Q: The target is an anti-sigma factor antagonist from Bacteroidota: MKITIDRTDEGFLVVLNGRVDTTNYNAFENSIAHLYNEKGAAIYLDCSGLDYISSSGLRIFLTLQKKVKVQGGMLKIFAMQPQIKEIFDISGFSSIFSIYPDYETAKHAG

The starting design is an 86-residue minibinder: PSEEEKKILRLFDLLPPGGLEKVIAIVKKYAEGLEDLDEKKDEIVDAFFEKDGVDEDDTDDLIIINVASGVLRLLKEIAKKRAENN

Predicted complex (target, then binder):
């Protein structure tokens, strides 16, 4: 699993590559934990390279959204791979998260 | 395995420890209806998680209920396909 985080004009762009599972979720959370305290930040989560997400990874997505929202910001997920997006659709997580097809769409959504 | 069965197995990967038992219990209780899970979330939480109402801040409960909803939807698709093939 590889994670990059870049500051943007509106907040942060987080790029995920590989898998999030029970073997690496601590490293994932440690990498993004500083975002929990960013006031009013737009956090853009690029999932184009995310091949698999486990319960541990899903918990981190939910925690990040909750903490960022408490700080007046927002979490926007984009480019989720079809096999993951379908599971989120069926389970209803697509209604809990703000999920977009690409970065440009996510940036222009309210 | 069918496409629906593959997706059910994938949904199980989202579950926290102990979540599979709770999903199975929910599915067993509500499988005959197959349509009212979202409307019955509070009842399900009360019956299987020993809580007063839905705690939207309890991440495990949220995951378990959403996975159970997904499983019931996929079982509805399986039942529909069987009816069409009979």
């Amino acid at each position: 699993m590889k994670i990059t985080i870049d500051r943007t004009d509106e907040g942060f762009l987080v790029v995920l590559n590989g898998r999030v599972d029970t073997t690496n979720y601590n490293a994932f959370e440690n990498s993004i934990a500083h975002l929990y305290n960013e006031k009013g930040a737009a956090i853009y989560l690029d999932c184009s390279g995310l091949d698999y997400i486990s319960s541990s990874g899903l918990r981190i997505f939910l925690t990040l959204q909750k903490k960022v929202k408490v700080q007046g910001g927002m979490l926007k997920i984009f480019a989720m791979q079809p096999q993951i997006k379908e599971i989120f659709d069926i389970s209803g997580f697509s209604s809990i998260f703000s999920i977009y097809p690409d970065y440009e769409t996510a940036k222009h959504a309210g | 395995p069918s496409e629906e069965e593959k997706k059910i197995l994938r949904l199980f990967d989202l579950l926290p420890p102990g979540g599979l038992e709770k999903v199975i219990a929910i599915v067993k209780k509500y499988a005959e209806g197959l349509e009212d899970l979202d409307e019955k979330k509070d009842e399900i939480v009360d019956a299987f998680f020993e809580k007063d109402g839905v705690d939207e801040d309890d991440t495990d409960d949220l995951i378990i209920i959403n996975v159970a909803s997904g499983v019931l939807r996929l079982l509805k698709e399986i039942a529909k396909k069987r009816a069409e093939n009979n």

Where do they meet?

A: Binder helices 1 and 4 cover a hydrophobic patch formed by target Leu58, Leu62, Ile87, Ile90, Phe93 and Ile96. Around it, target Tyr52, Ser55, Arg59 and Glu86 offer polar contacts. All structures and binding effects here are computed, not measured, and may be mistaken.

Q: What does the first step, Leu14Val in the binder, do?

A: It ranks far worse. Valine still touches target Leu58, but nearby binder Arg10 and Asp13 lose their hydrogen bonds to the target backbone. The shorter, branched side chain may seat helix 1 differently.

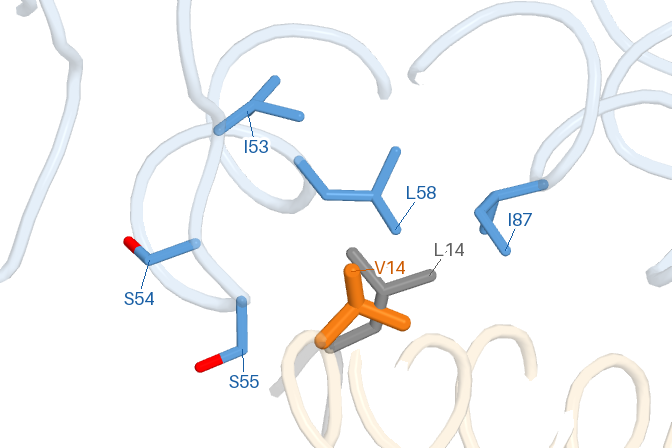
Leu14Val near target Ser55 and Leu58, with the old side chain gray, the new one orange and target residues blue. The close-ups each come from a single predicted structure, whose polar contacts are dashed; some don't hold up in repeat predictions, and the text doesn't count them.

Q: What about Leu62Trp/Asn66Ile?

A: The modelled interface deteriorates sharply. Binder Leu62 originally meets target Leu62 and Ile96, and binder Asn66 meets target Ser91 and Phe93. The variant has no reliable placement, so crowding by tryptophan is only a guess.

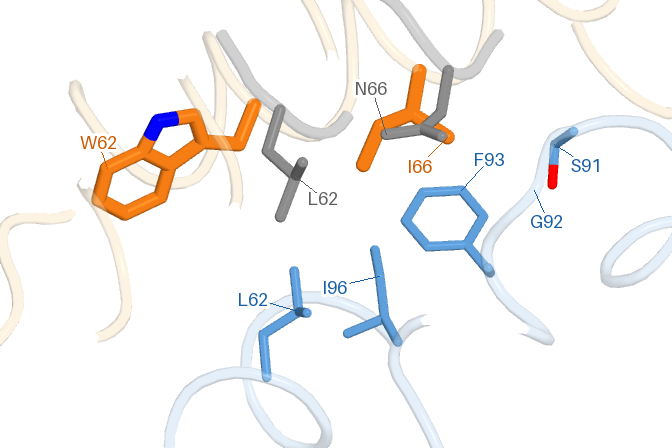
Leu62Trp/Asn66Ile beside target Leu62, Ser91, Phe93 and Ile96.

Q: And Ile44Thr/Ile63Met?

A: This ranks better and becomes the parent sequence, the base for further substitutions. Flexible Met63 keeps target Leu58 and Leu62 while trading Phe93 for Ser55. Binder position 44 makes no steady contact before or after, though neither substitution can be credited alone.

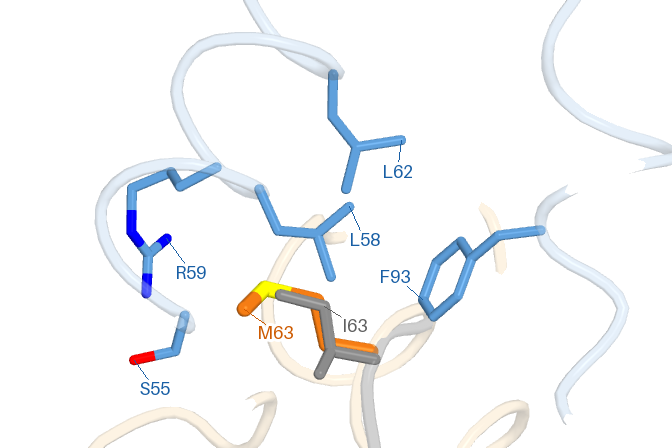
Ile63Met among target Ser55, Leu58, Leu62 and Phe93.

Q: How does Asp13Gln/Leu14Thr fare?

A: It is predicted to be very damaging, and its docking is uncertain. In the parent sequence, Asp13 hydrogen-bonds to target Tyr52 and Leu14 rests against target Leu58. Polar threonine may suit that hydrophobic spot poorly.

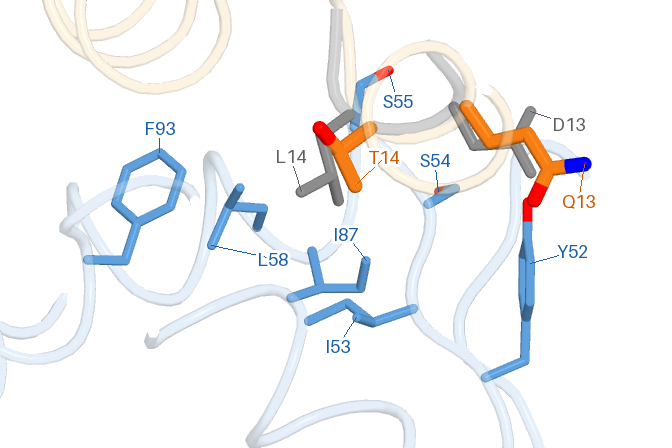
Asp13Gln/Leu14Thr near target Tyr52, Ser55 and Leu58.

Q: What happens with Arg10Phe/Leu14Phe?

A: It ranks much worse. Phe14 reaches beyond target Leu58 to residues including Phe88 and Phe93, but Phe10 lacks arginine's hydrogen bond to the target Ile53 backbone. Binder Thr59 and Met63 also leave target Leu62, so the added bulk may displace useful contacts.

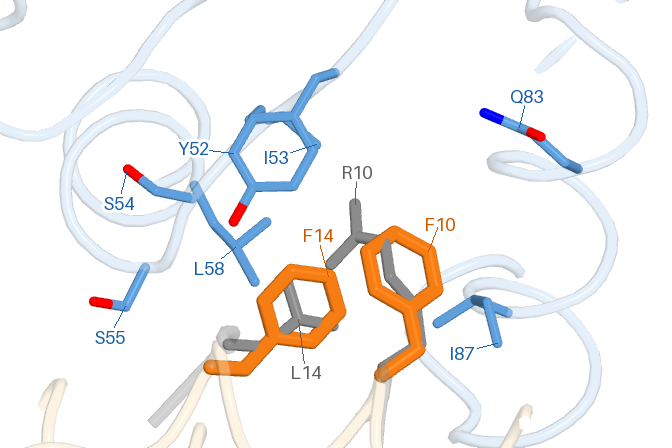
Arg10Phe/Leu14Phe with target Tyr52, Ile53, Leu58 and Ile87.

Q: And Asp13Ser/Leu14Ala?

A: Predicted binding diminishes greatly, and no dependable arrangement emerges. These small side chains may fall short of target Tyr52 and Leu58, which the originals reach.

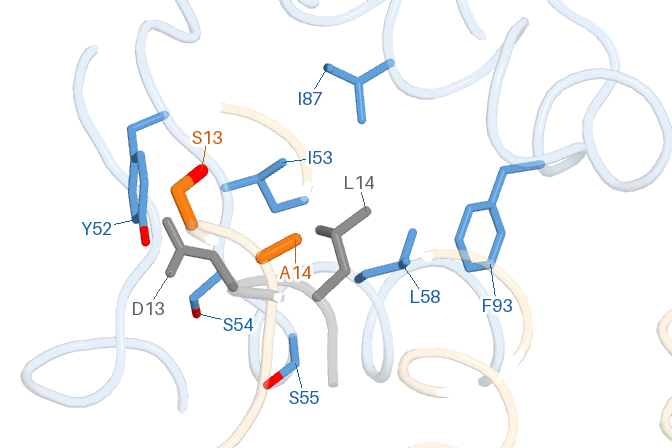
Asp13Ser/Leu14Ala beside target Tyr52, Ser55 and Leu58.

Q: What does Asn66Glu/Gly70Val do?

A: It ranks far worse, with the binder's position unresolved. Asn66 donates a hydrogen bond to the target Ser91 backbone, which charged glutamate's side chain cannot do. Gly70 grazes target Ile90 and Ser91, where valine may lack room.

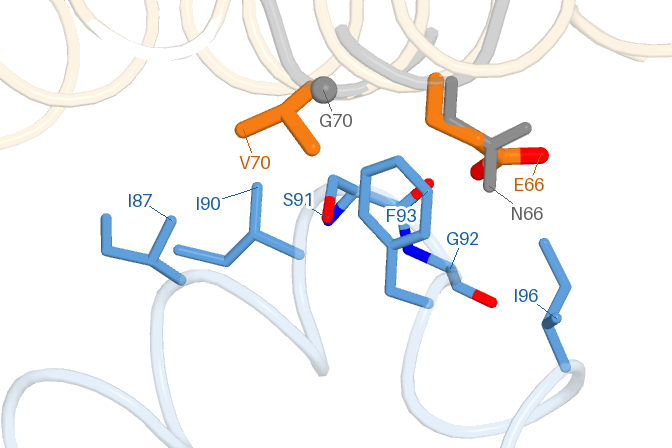
Asn66Glu/Gly70Val laid onto the parent pose, near target Ile90, Ser91 and Phe93.

Q: How about Leu15Tyr/Gly70Leu?

A: The pair is predicted to be severely damaging. Leu15's backbone bonds to target Ser55 in the parent sequence, but the variant cannot be placed reliably. Crowding at binder position 70 is again plausible, though neither step isolates it.

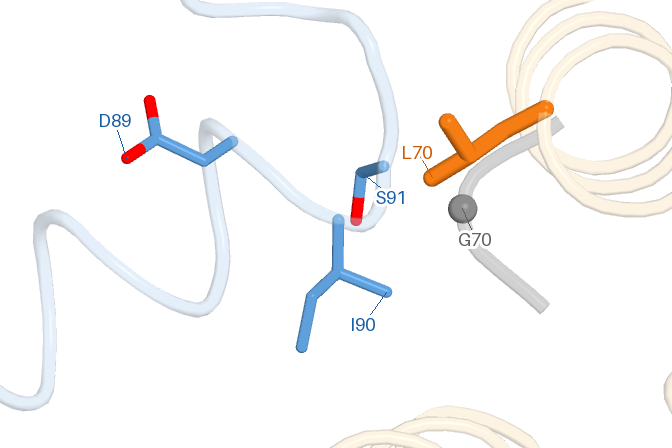
Gly70Leu beside target Asp89, Ile90 and Ser91.

Q: What comes of Asn66Phe?

A: The modelled interface improves, and Phe66 joins the parent sequence. It gives up the hydrogen bond to target Ser91 but extends its packing to target Gly92 and Ile96 alongside Phe93, suggesting that a ring suits this hydrophobic surface. Binder Lys41 now bonds to that Ser91 backbone, while binder Arg10 and Asp13 lose their bonds to target Ile53 and Tyr52.

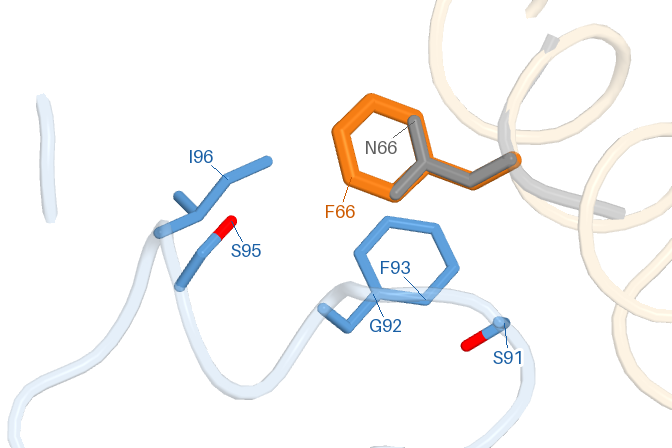
Asn66Phe with target Ser91, Gly92, Phe93 and Ile96.

Q: And Arg10Met/Arg73Leu?

A: It ranks about the same and is not kept. Hydrogen bonds to the backbone of target Gln83 and Ile90 disappear, but Met10 lies against target Gln83 and Ile87, and Leu73 just brushes Ile90. Neither arginine appears essential here.

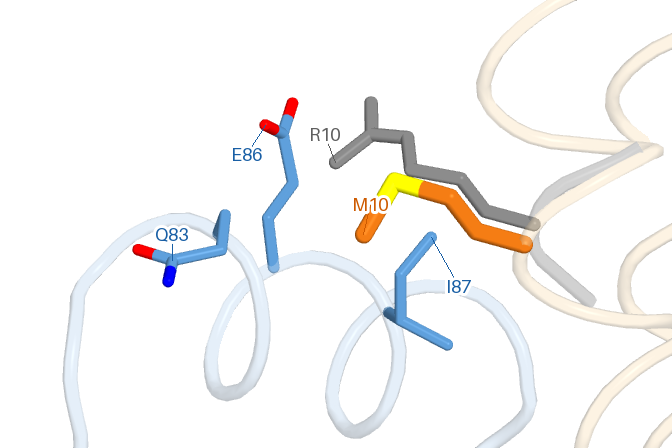
Arg10Met near target Gln83, Glu86 and Ile87.

Q: What about Lys51Leu/Glu56Leu?

A: Binding is predicted to diminish steeply. The original residues use their backbones to bond to target Lys66 and Arg59, respectively. The variant's geometry is uncertain, but leucines may be ill suited to this charged edge.

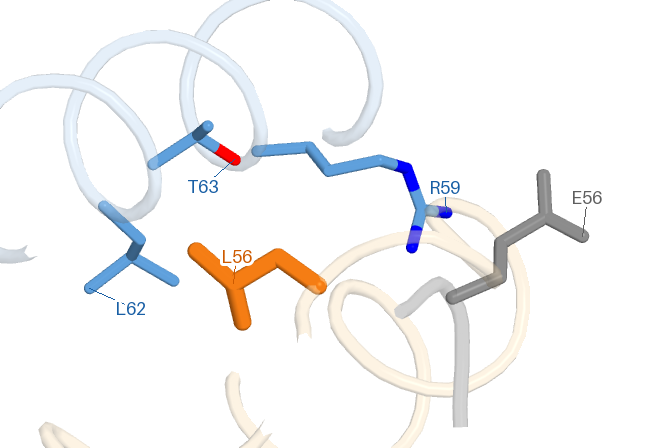
Glu56Leu laid onto the parent pose, near target Arg59, Leu62 and Thr63.

Q: How does Asp52Glu compare?

A: It ranks far worse. This loop residue loses only a faint contact with target Lys66, which explains little. However, binder Phe48 also loses contacts with target Leu62 and Lys66, and binder Lys41 its bond to target Ser91, so aspartate may help shape the loop and position helix 3.

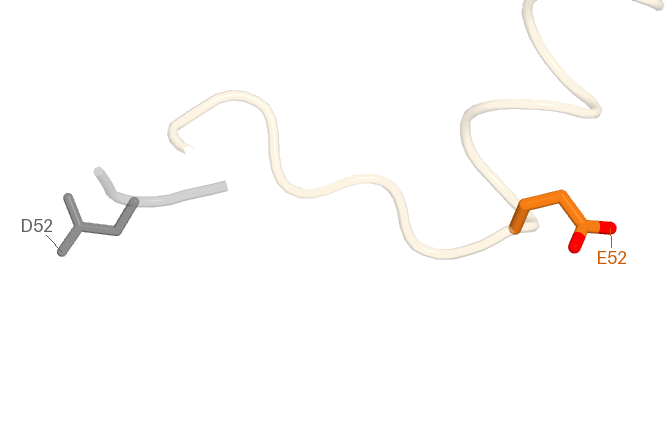
Asp52Glu, with the earlier binder laid onto the new pose and no target residue close enough to draw.

Q: And Asp13Met/Pro16Asn?

A: The modelled interface deteriorates badly. Asn16 gains a hydrogen bond to target Ser55, but the backbone at binder positions 13 and 15 stops bonding to it, and Met13 scarcely reaches target Tyr52. Removing proline may loosen this turn.

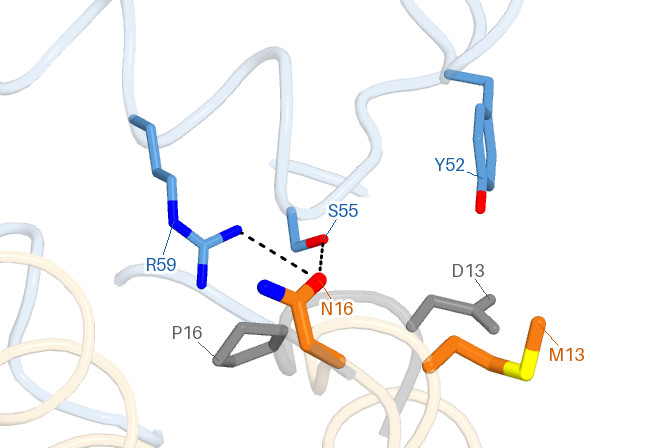
Asp13Met/Pro16Asn beside target Tyr52, Ser55 and Arg59.

Q: What does Lys41Tyr do?

A: It is predicted to be tolerated, with no clear gain, so lysine stays. Tyrosine exchanges the hydrogen bond to target Ser91 for bonds to Gly92 and Ser95. Lost contacts with target Arg59 may offset these.

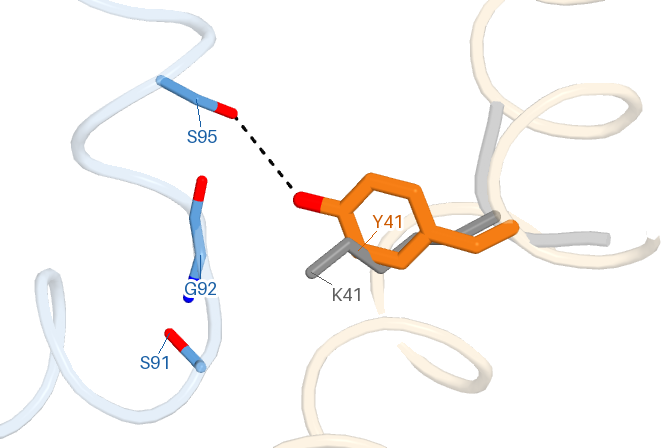
Lys41Tyr near target Ser91, Gly92 and Ser95.

Q: How about Glu56Asp/Glu77Lys?

A: The pair is predicted to boost binding, and both enter the parent sequence. Where Glu56 offers packing and a backbone hydrogen bond, the shorter Asp56 forms a salt bridge with target Arg59. Binder Arg10 and Asp13 regain their bonds to target Ile53 and Tyr52, though binder Arg73 loses its bond to target Ile90. Binder position 77 has no steady contact, yet may contribute.

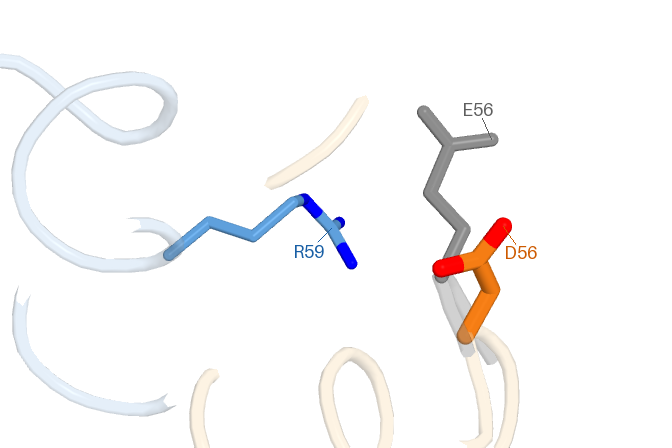
Glu56Asp beside target Arg59.

Q: And Arg10Asn/Leu11His?

A: The ranking hardly moves, and the parent sequence stands. Asn10 keeps target Ile87 but loses Tyr52 and Ile53. His11 adds target Ile90 to its Ile87 contact, perhaps compensating.

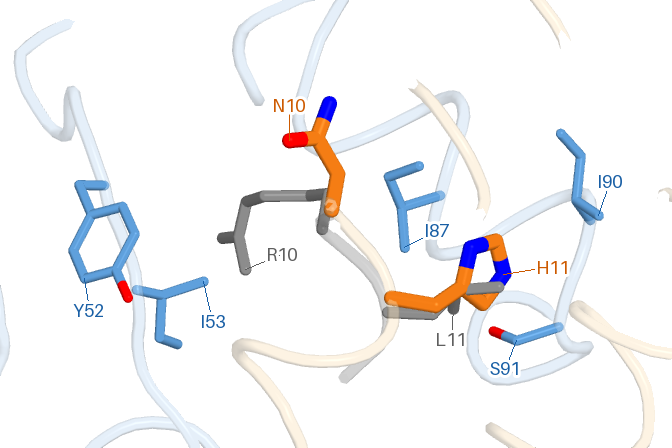
Arg10Asn/Leu11His with target Tyr52, Ile53, Ile87 and Ile90.

Q: What happens with Leu11Phe/Asp56Leu?

A: It ranks much worse and yields no trustworthy complex. Leucine cannot form the salt bridge to target Arg59, and phenylalanine may crowd target Ile87. Either could be responsible.

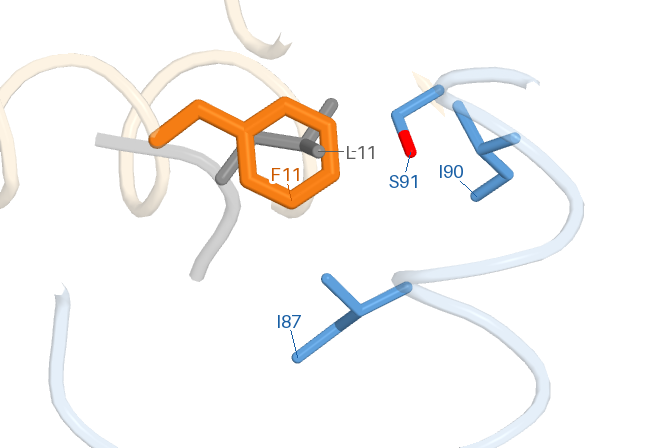
Leu11Phe near target Ile87, Ile90 and Ser91.

Q: And Asp13Glu?

A: Predicted binding is essentially unchanged, so aspartate stays. The longer acid preserves both the packing and the hydrogen bond with target Tyr52, along with the backbone bond to target Ser55.

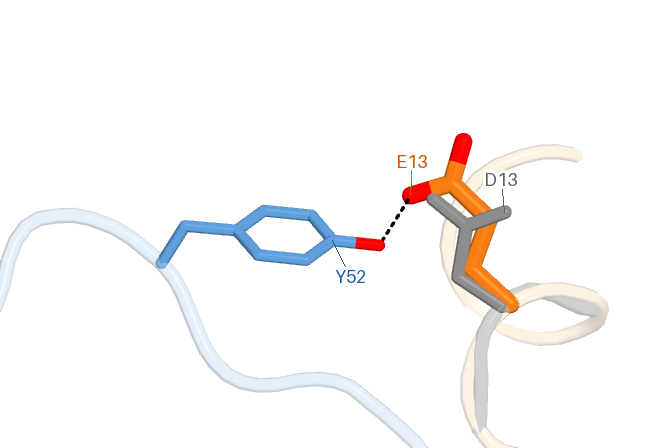
Asp13Glu beside target Tyr52.

Q: Which design is best overall?

A: The one carrying Ile44Thr/Glu56Asp/Ile63Met/Asn66Phe/Glu77Lys ranks far better than the start and has a confidently predicted interface: PSEEEKKILRLFDLLPPGGLEKVIAIVKKYAEGLEDLDEKKDETVDAFFEKDGVDDDDTDDLMIIFVASGVLRLLKKIAKKRAENN

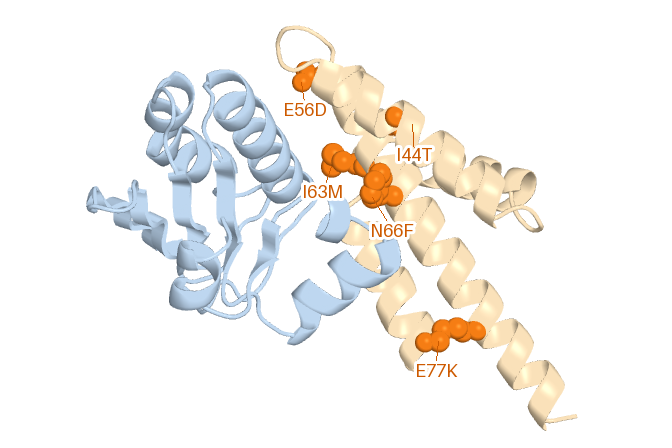
The final complex, with the target pale blue, the binder pale orange and the substituted side chains as orange spheres.

Q: What does this target want from a binder?

A: The predictions favor a hydrophobic center, with binder Leu14, Leu62, Met63 and Phe66 covering target Leu58, Leu62, Phe93 and Ile96. Single substitutions most clearly support phenylalanine at 66 and leucine at 14.

At the rim, they favor acids: binder Asp56 and Asp60 facing target Arg59, and aspartate or glutamate at 13 facing target Tyr52. They also favor loops that present their backbone to target Ser55 and Lys66, with binder Asp52 retained. Binder positions 10, 41 and 73 allow some variety.

They argue against shrinking or enlarging binder Leu14 and against lengthening Asp52. Bulk at binder Gly70 and leucine at 56 also look unfavorable, though that evidence comes only from paired substitutions.